# Designing a nanobody against Polycomb group RING finger protein 1

The target was Polycomb group RING finger protein 1 from Sauria.

Target sequence: MASPPPGGPMAIAMRLRNQLQAVYKMDPLRNEEEVKVKMKELNEHIVCFLCAGYFIDATTITECLHTFCKSCIVKFLQTSKYCPLCSTKIHETQPLLNLKLDRVMQDIVYKLVPGLQESK

Starting nanobody, numbered sequentially along the chain: QVQLVESGGGSVQAGGSLRLSCAASGSISSFDIMGWYRQAPGKQRELVAAINNNGLTMYADFVKGRFTISRDNAKNTVYLQMNSLKPEDTAVYYCKATELGDESGRGVADYWGQGTQVTVSS

The predicted pose of the binder on its target:
Amino acid sequence: MASPPPGGPMAIAMRLRNQLQAVYKMDPLRNEEEVKVKMKELNEHIVCFLCAGYFIDATTITECLHTFCKSCIVKFLQTSKYCPLCSTKIHETQPLLNLKLDRVMQDIVYKLVPGLQESK
Amino acid sequence: QVQLVESGGGSVQAGGSLRLSCAASGSISSFDIMGWYRQAPGKQRELVAAINNNGLTMYADFVKGRFTISRDNAKNTVYLQMNSLKPEDTAVYYCKATELGDESGRGVADYWGQGTQVTVSS
Repeated sequence: MASPPPGGPMAIAMRLRNQLQAVYKMDPLRNEEEVKVKMKELNEHIVCFLCAGYFIDATTITECLHTFCKSCIVKFLQTSKYCPLCSTKIHETQPLLNLKLDRVMQDIVYKLVPGLQESK
Repeated sequence: QVQLVESGGGSVQAGGSLRLSCAASGSISSFDIMGWYRQAPGKQRELVAAINNNGLTMYADFVKGRFTISRDNAKNTVYLQMNSLKPEDTAVYYCKATELGDESGRGVADYWGQGTQVTVSS
């Protein structure tokens, strides 16, 4: 199990890397389907729940550590002050104050998804 | 008006299973996000599972593969299959549905059900 205590981007990256390495070490003749399963698990960590796409300008809510595309979460917070996933109140009046661009997460996503950076 | 009606709660012994259902009425289109939350006495409400319109799912860490969220867009219904239940799963379970609004963010709305009690005895 690769679920480190902190929920930050480095902990997520280490978990994803460990999952991929476990798949890579499997029998080559039998691991194509298991590689596909591990890629699905990887995608769950680098895909924005609001748009179902890979993170673009990954933006993390500091109060609950959930991450979204910047444009998606900024749009959602035009009329809400709560996290779309866990409903934690982000801020009493100005939810954008508690958003943090997650450059490390975004760099990891760009390395894992070839061509994504060019398409933004 | 949008109304969410939960069903399927009840009492079960540890190791047992329950299937929660939440039917939404008052909307012609599917909601963008549907999910299940729970609240035990003296604790804050917490996410259990969520599913979006594309079928992408997210689970709280404590679920550990025991629960499965699914939705039927034709019926505007979300389900939670709960297996291998433990006493610490005892809580009121709430259904939530979310509309993401238009491109300007107008019309973002959350709707909550009234909750259904789940009790797991040892």

All structures and binding outcomes here were predicted by computation, not measured.

## CDR2 and the base of CDR3

The first variant put arginine in place of the binder's Lys96, a CDR3 residue hydrogen-bonded to target Ser87. Computed against the starting design, the initial reference, it was flat for binding and was not kept. Arginine hydrogen-bonded to the backbone of target Cys83 and Pro84 and packed against Pro84 and Ser87, while binder Trp112 also met Ser87. Apparently these contacts only compensated for the lost bond.

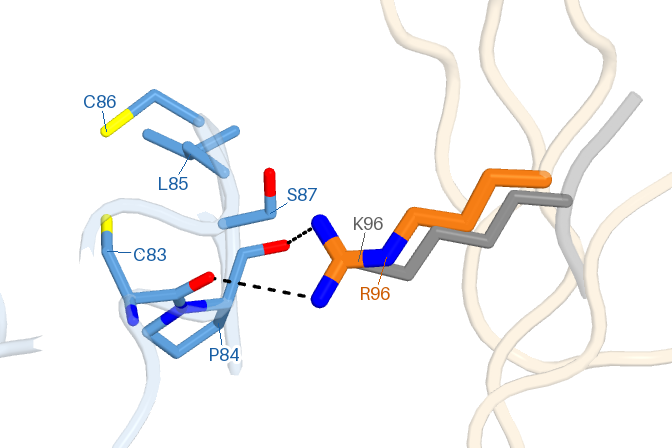
Arginine in place of Lys96 near target Cys83, Pro84 and Ser87, with old side chains gray, new ones orange and target residues blue. These views use one predicted model apiece and draw its polar contacts as dashes; only those that persist from model to model count as bonds in the text.

Next came glycine in place of binder Ala50, which rested against target Phe49 from CDR2. One would expect this variant to bind far more weakly than the reference. No reliable pose emerged, suggesting that the methyl group filled space beside the ring or that glycine loosened the strand.

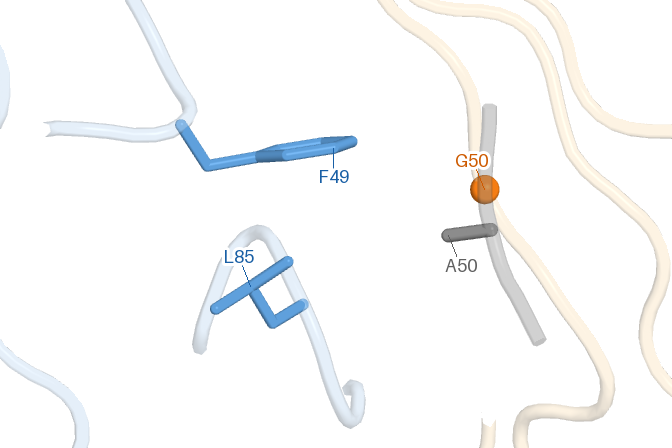
Glycine in place of Ala50, with target Phe49 and Leu85.

Alanine in place of binder Asn54 shortened a CDR2 side chain lying against target Ala52. With it, the target was predicted to be held more tightly, and this became the reference. Alanine only grazed Ala52, so added contact was not the explanation; perhaps an amide without a hydrogen-bonding partner had been a liability.

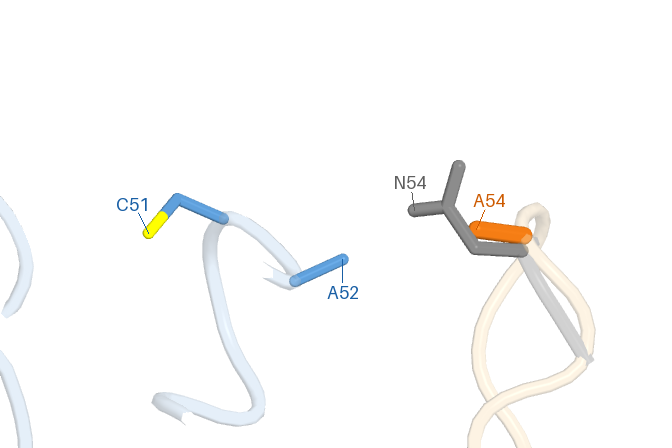
Alanine in place of Asn54, with target Cys51 and Ala52.

Threonine in place of binder Asn52 altered a CDR2 residue that both packed against target Phe49 and hydrogen-bonded to its backbone. The computed effect on binding was strongly negative. The complex could not be placed with confidence, plausibly because the shorter, branched threonine could not reproduce that bond.

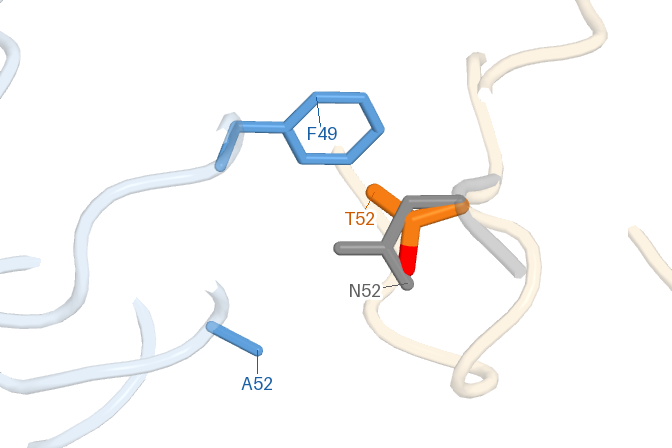
Threonine in place of Asn52, overlaid on the earlier pose, with target Phe49 and Ala52.

Tyrosine in place of binder Leu56 enlarged a CDR2 residue touching target Val47 and Phe49. One would expect weaker binding than with the reference. Tyrosine kept Val47 but lost Phe49, so its rigid ring probably fitted this hydrophobic patch less well.

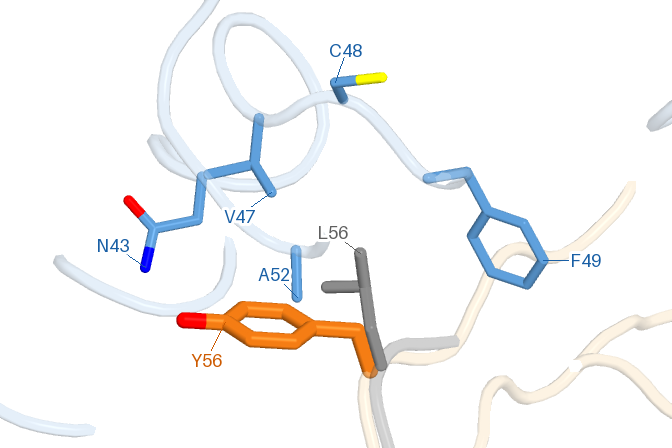
Tyrosine in place of Leu56, with target Val47 and Phe49.

Glutamate in place of binder Lys96 reversed the charge on the partner of target Ser87. If it were adopted, the predicted hold on the target would be much weaker. No dependable pose was found. The backbone carbonyls that arginine had reached would likely disfavor a carboxylate.

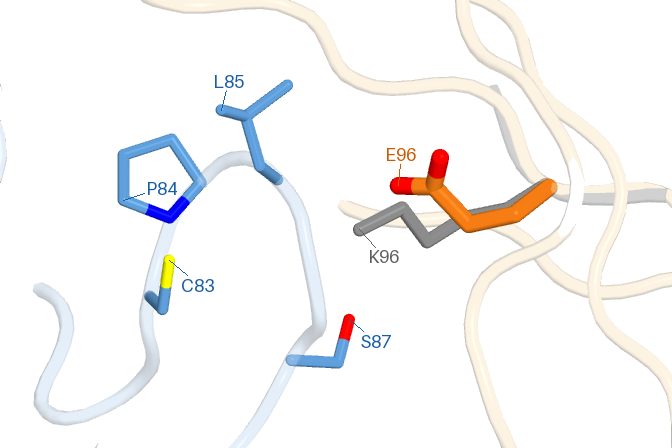
Glutamate in place of Lys96, overlaid on the earlier pose, with target Cys83, Pro84 and Ser87.

## Along CDR3

Glutamate in place of binder Asp110 lengthened a residue that had no consistent contact with the target. This was computed to be positive for binding, and the variant became the reference. Glutamate hydrogen-bonded to target Ser80, which the extra methylene presumably brought within reach.

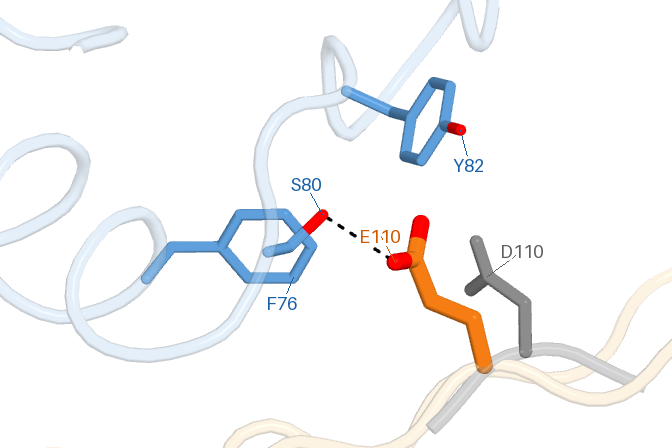
Glutamate in place of Asp110, with target Phe76, Ser80 and Tyr82.

Histidine in place of binder Asp102 changed a residue that just brushed target Lys75. One would expect about the same affinity, and the reference stayed. Histidine packed against Lys75 and hydrogen-bonded to it, but binder Leu100 lost touch with target Leu50, possibly cancelling any gain.

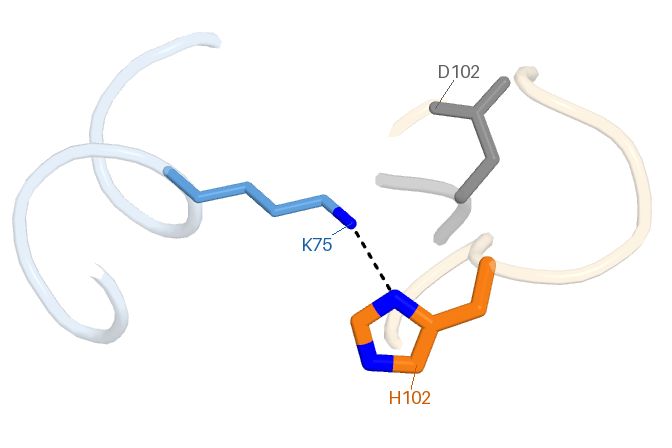
Histidine in place of Asp102, with target Lys75.

Arginine in place of binder Lys96, the partner of target Ser87, then returned in a background carrying Ala54 and Glu110. This time the target was predicted to be held more weakly. Arginine made the same contacts with target Cys83, Pro84 and Ser87 as before, so these did not explain the difference. Its effect seemed to depend on the rest of the binder.

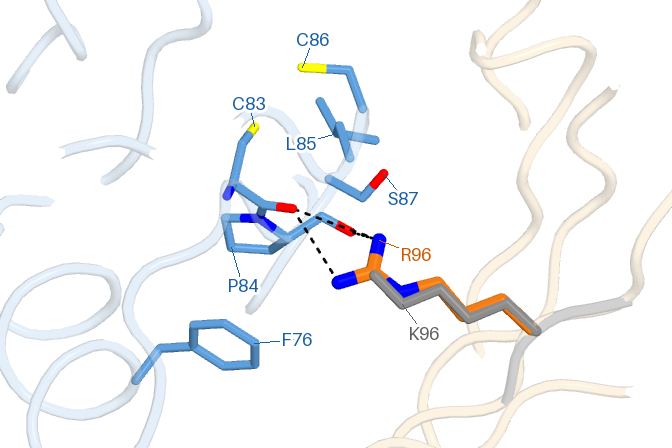
Arginine in place of Lys96, with target Phe76, Cys83, Pro84 and Ser87.

Asparagine in place of binder Asp102 removed the charge at the fringe of target Lys75. Computed binding was level with the reference, which was retained. Asparagine hydrogen-bonded to Lys75, but such a bond to a flexible lysine, in competition with water, was probably worth little.

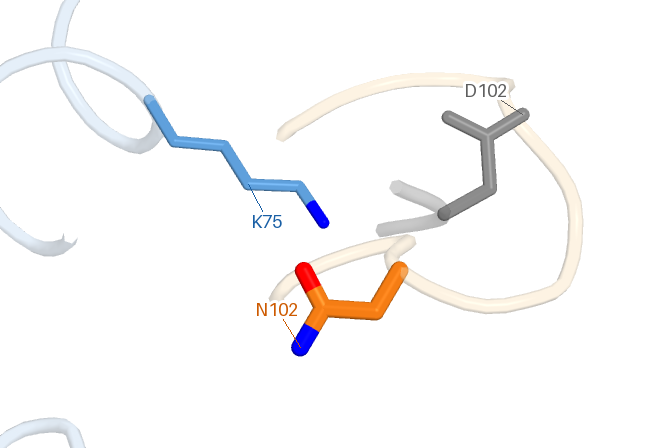
Asparagine in place of Asp102 beside target Lys75, with the old binder overlaid on the new pose.

Phenylalanine in place of binder Leu100 brought a ring to the residue lying against target Leu50 and Phe76. One would expect equally tight binding, so leucine stayed. Phenylalanine touched the same two residues, suggesting that either hydrophobic shape sufficed.

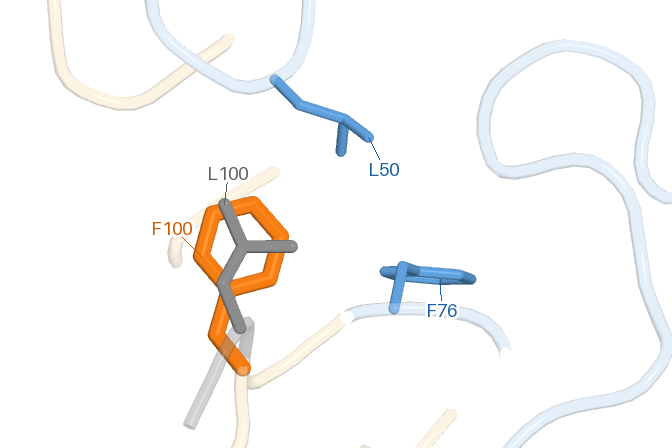
Phenylalanine in place of Leu100, with target Leu50 and Phe76.

Leucine in place of binder Gly101 added a side chain where the loop skimmed target Lys75. Adopting it was predicted to loosen the hold on the target. Leucine found no lasting contact and may have left a greasy group exposed to solvent.

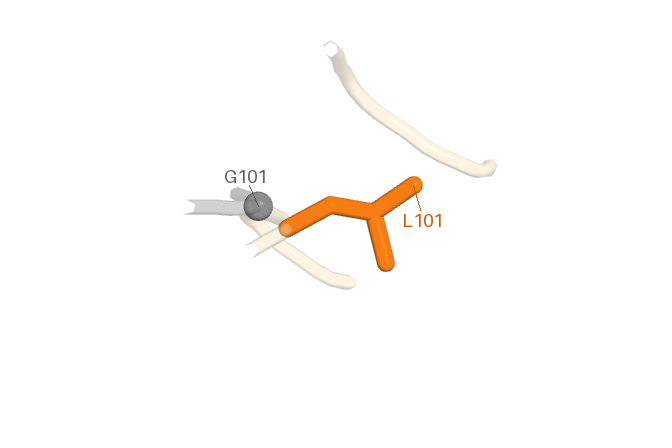
Leucine in place of Gly101, with the old binder overlaid on the new pose and no target residue near enough to draw.

## Between CDR2 and CDR3

Methionine in place of binder Thr57 changed a CDR2 residue in only marginal contact with target Phe49. The computed effect on binding was neutral, and it was not carried forward. Methionine was just as peripheral, so its length apparently found no use.

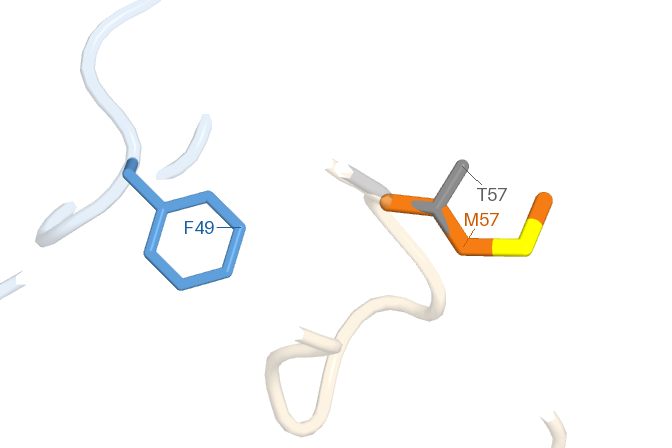
Methionine in place of Thr57, with target Phe49.

Glutamine in place of binder Gly101 offered a polar side chain at the glancing contact with target Lys75. One would expect it to bind about as tightly as the reference, which stood. Glutamine packed against Lys75. Glycine thus seemed dispensable, and leucine's penalty more likely reflected its hydrophobicity or branching.

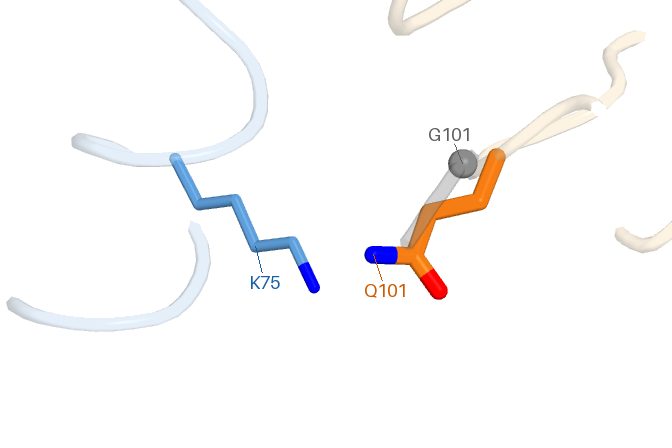
Glutamine in place of Gly101, with target Lys75.

Tyrosine in place of binder Lys96 made the partner of target Ser87 aromatic. Were it adopted, the target would be expected to be held far more weakly. The prediction gave no trustworthy pose. Taken with glutamate and arginine, this suggested a site that needed positive charge and suited the slimmer lysine best.

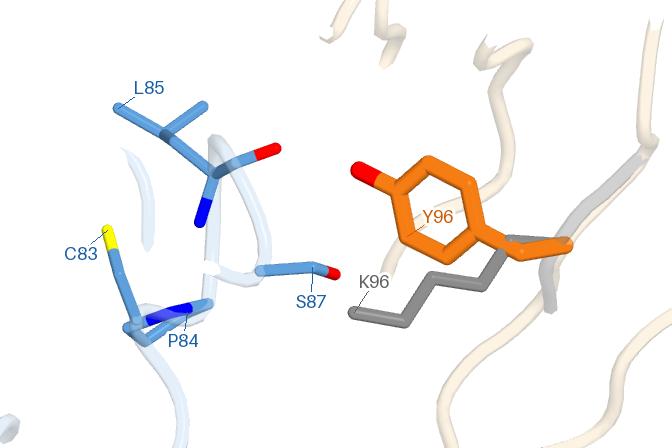
Tyrosine in place of Lys96, overlaid on the earlier pose, with target Cys83, Pro84 and Ser87.

Arginine in place of binder Met58 changed a CDR2 residue packed against target Phe49 and Leu85. Computed binding improved, making this the reference. Arginine kept both contacts and added a hydrogen bond to the backbone of target Val47, although binder Tyr37 no longer packed against Leu85. Its aliphatic stem probably stood in for methionine while its tip supplied a polar anchor.

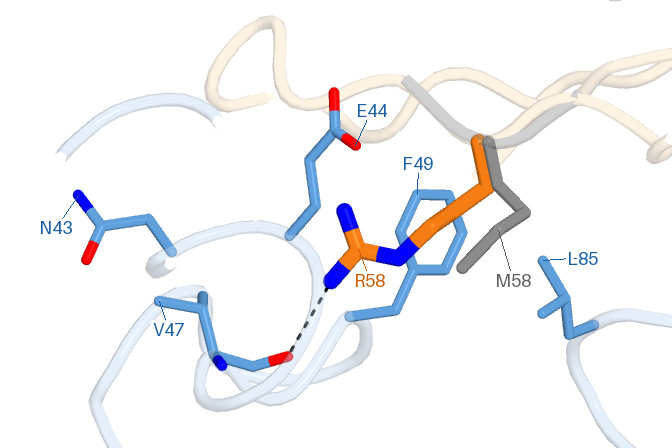
Arginine in place of Met58, with target Val47, Phe49 and Leu85.

Valine in place of binder Thr57 swapped a hydroxyl for a methyl at the margin of target Phe49. One would expect little change in affinity, and threonine remained. Valine also scarcely met the ring, consistent with a position that contributed little.

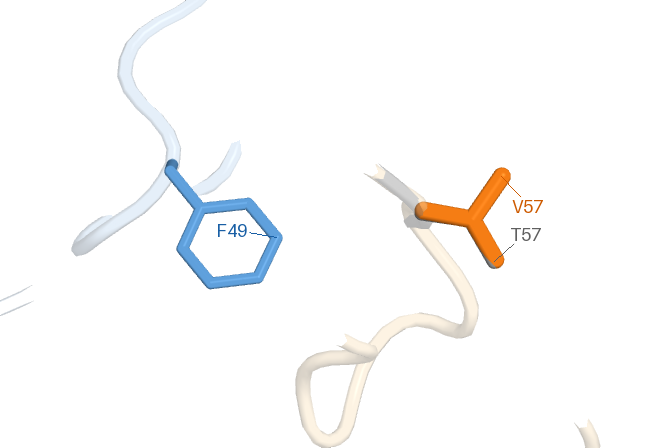
Valine in place of Thr57, with target Phe49.

Leucine in place of binder Ala50 added bulk against target Phe49. With this substitution, the predicted hold on the target was weaker. Leucine touched Phe49 and Leu85, and binder Tyr37 gained target Ser87, but the binder's framework Leu47 lost target Leu85 and Cys86. The larger side chain likely crowded its neighbor off the target, whereas glycine had offered too little.

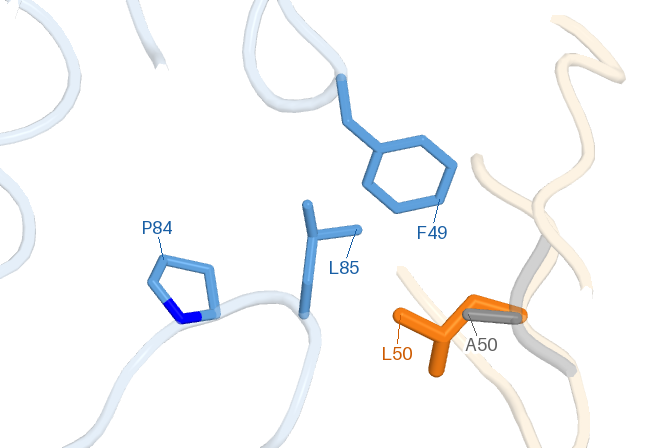
Leucine in place of Ala50, with target Phe49, Pro84 and Leu85.

## What the target wants from a binder

The best design carried alanine in place of Asn54, glutamate in place of Asp110 and arginine in place of Met58. It had a confidently modelled interface and was predicted to bind far better than the starting nanobody.

Final sequence: QVQLVESGGGSVQAGGSLRLSCAASGSISSFDIMGWYRQAPGKQRELVAAINNAGLTRYADFVKGRFTISRDNAKNTVYLQMNSLKPEDTAVYYCKATELGDESGRGVAEYWGQGTQVTVSS

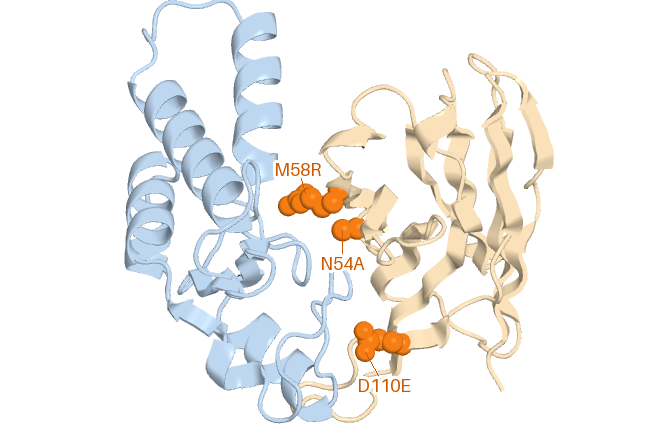
The final complex, with the target pale blue, the binder pale orange and the substituted side chains as orange spheres.

The predictions favored a close fit around target Phe49. On the binder, that meant alanine at 50, asparagine at 52 to bond with the Phe49 backbone, leucine rather than tyrosine at 56, and arginine at 58 to combine packing with a bond to the Val47 backbone. Nearby, alanine was preferred to asparagine at 54. Binder Ile33 also lay against Phe49, while framework Tyr37 and Leu47 engaged target Leu85 and Cys86, though these three were never varied.

In CDR3, the predictions favored lysine at 96 for target Ser87, glutamate at 110 to reach target Ser80, and leucine or phenylalanine at 100 against target Leu50 and Phe76. Binder positions 57 and 102 tolerated the substitutions tried, and added contact with target Lys75 brought no predicted gain.

The substitutions most strongly disfavored were glycine at 50, threonine at 52, and glutamate or tyrosine at 96. Leucine at 50 or 101 carried smaller predicted penalties, and arginine at 96 at best matched lysine.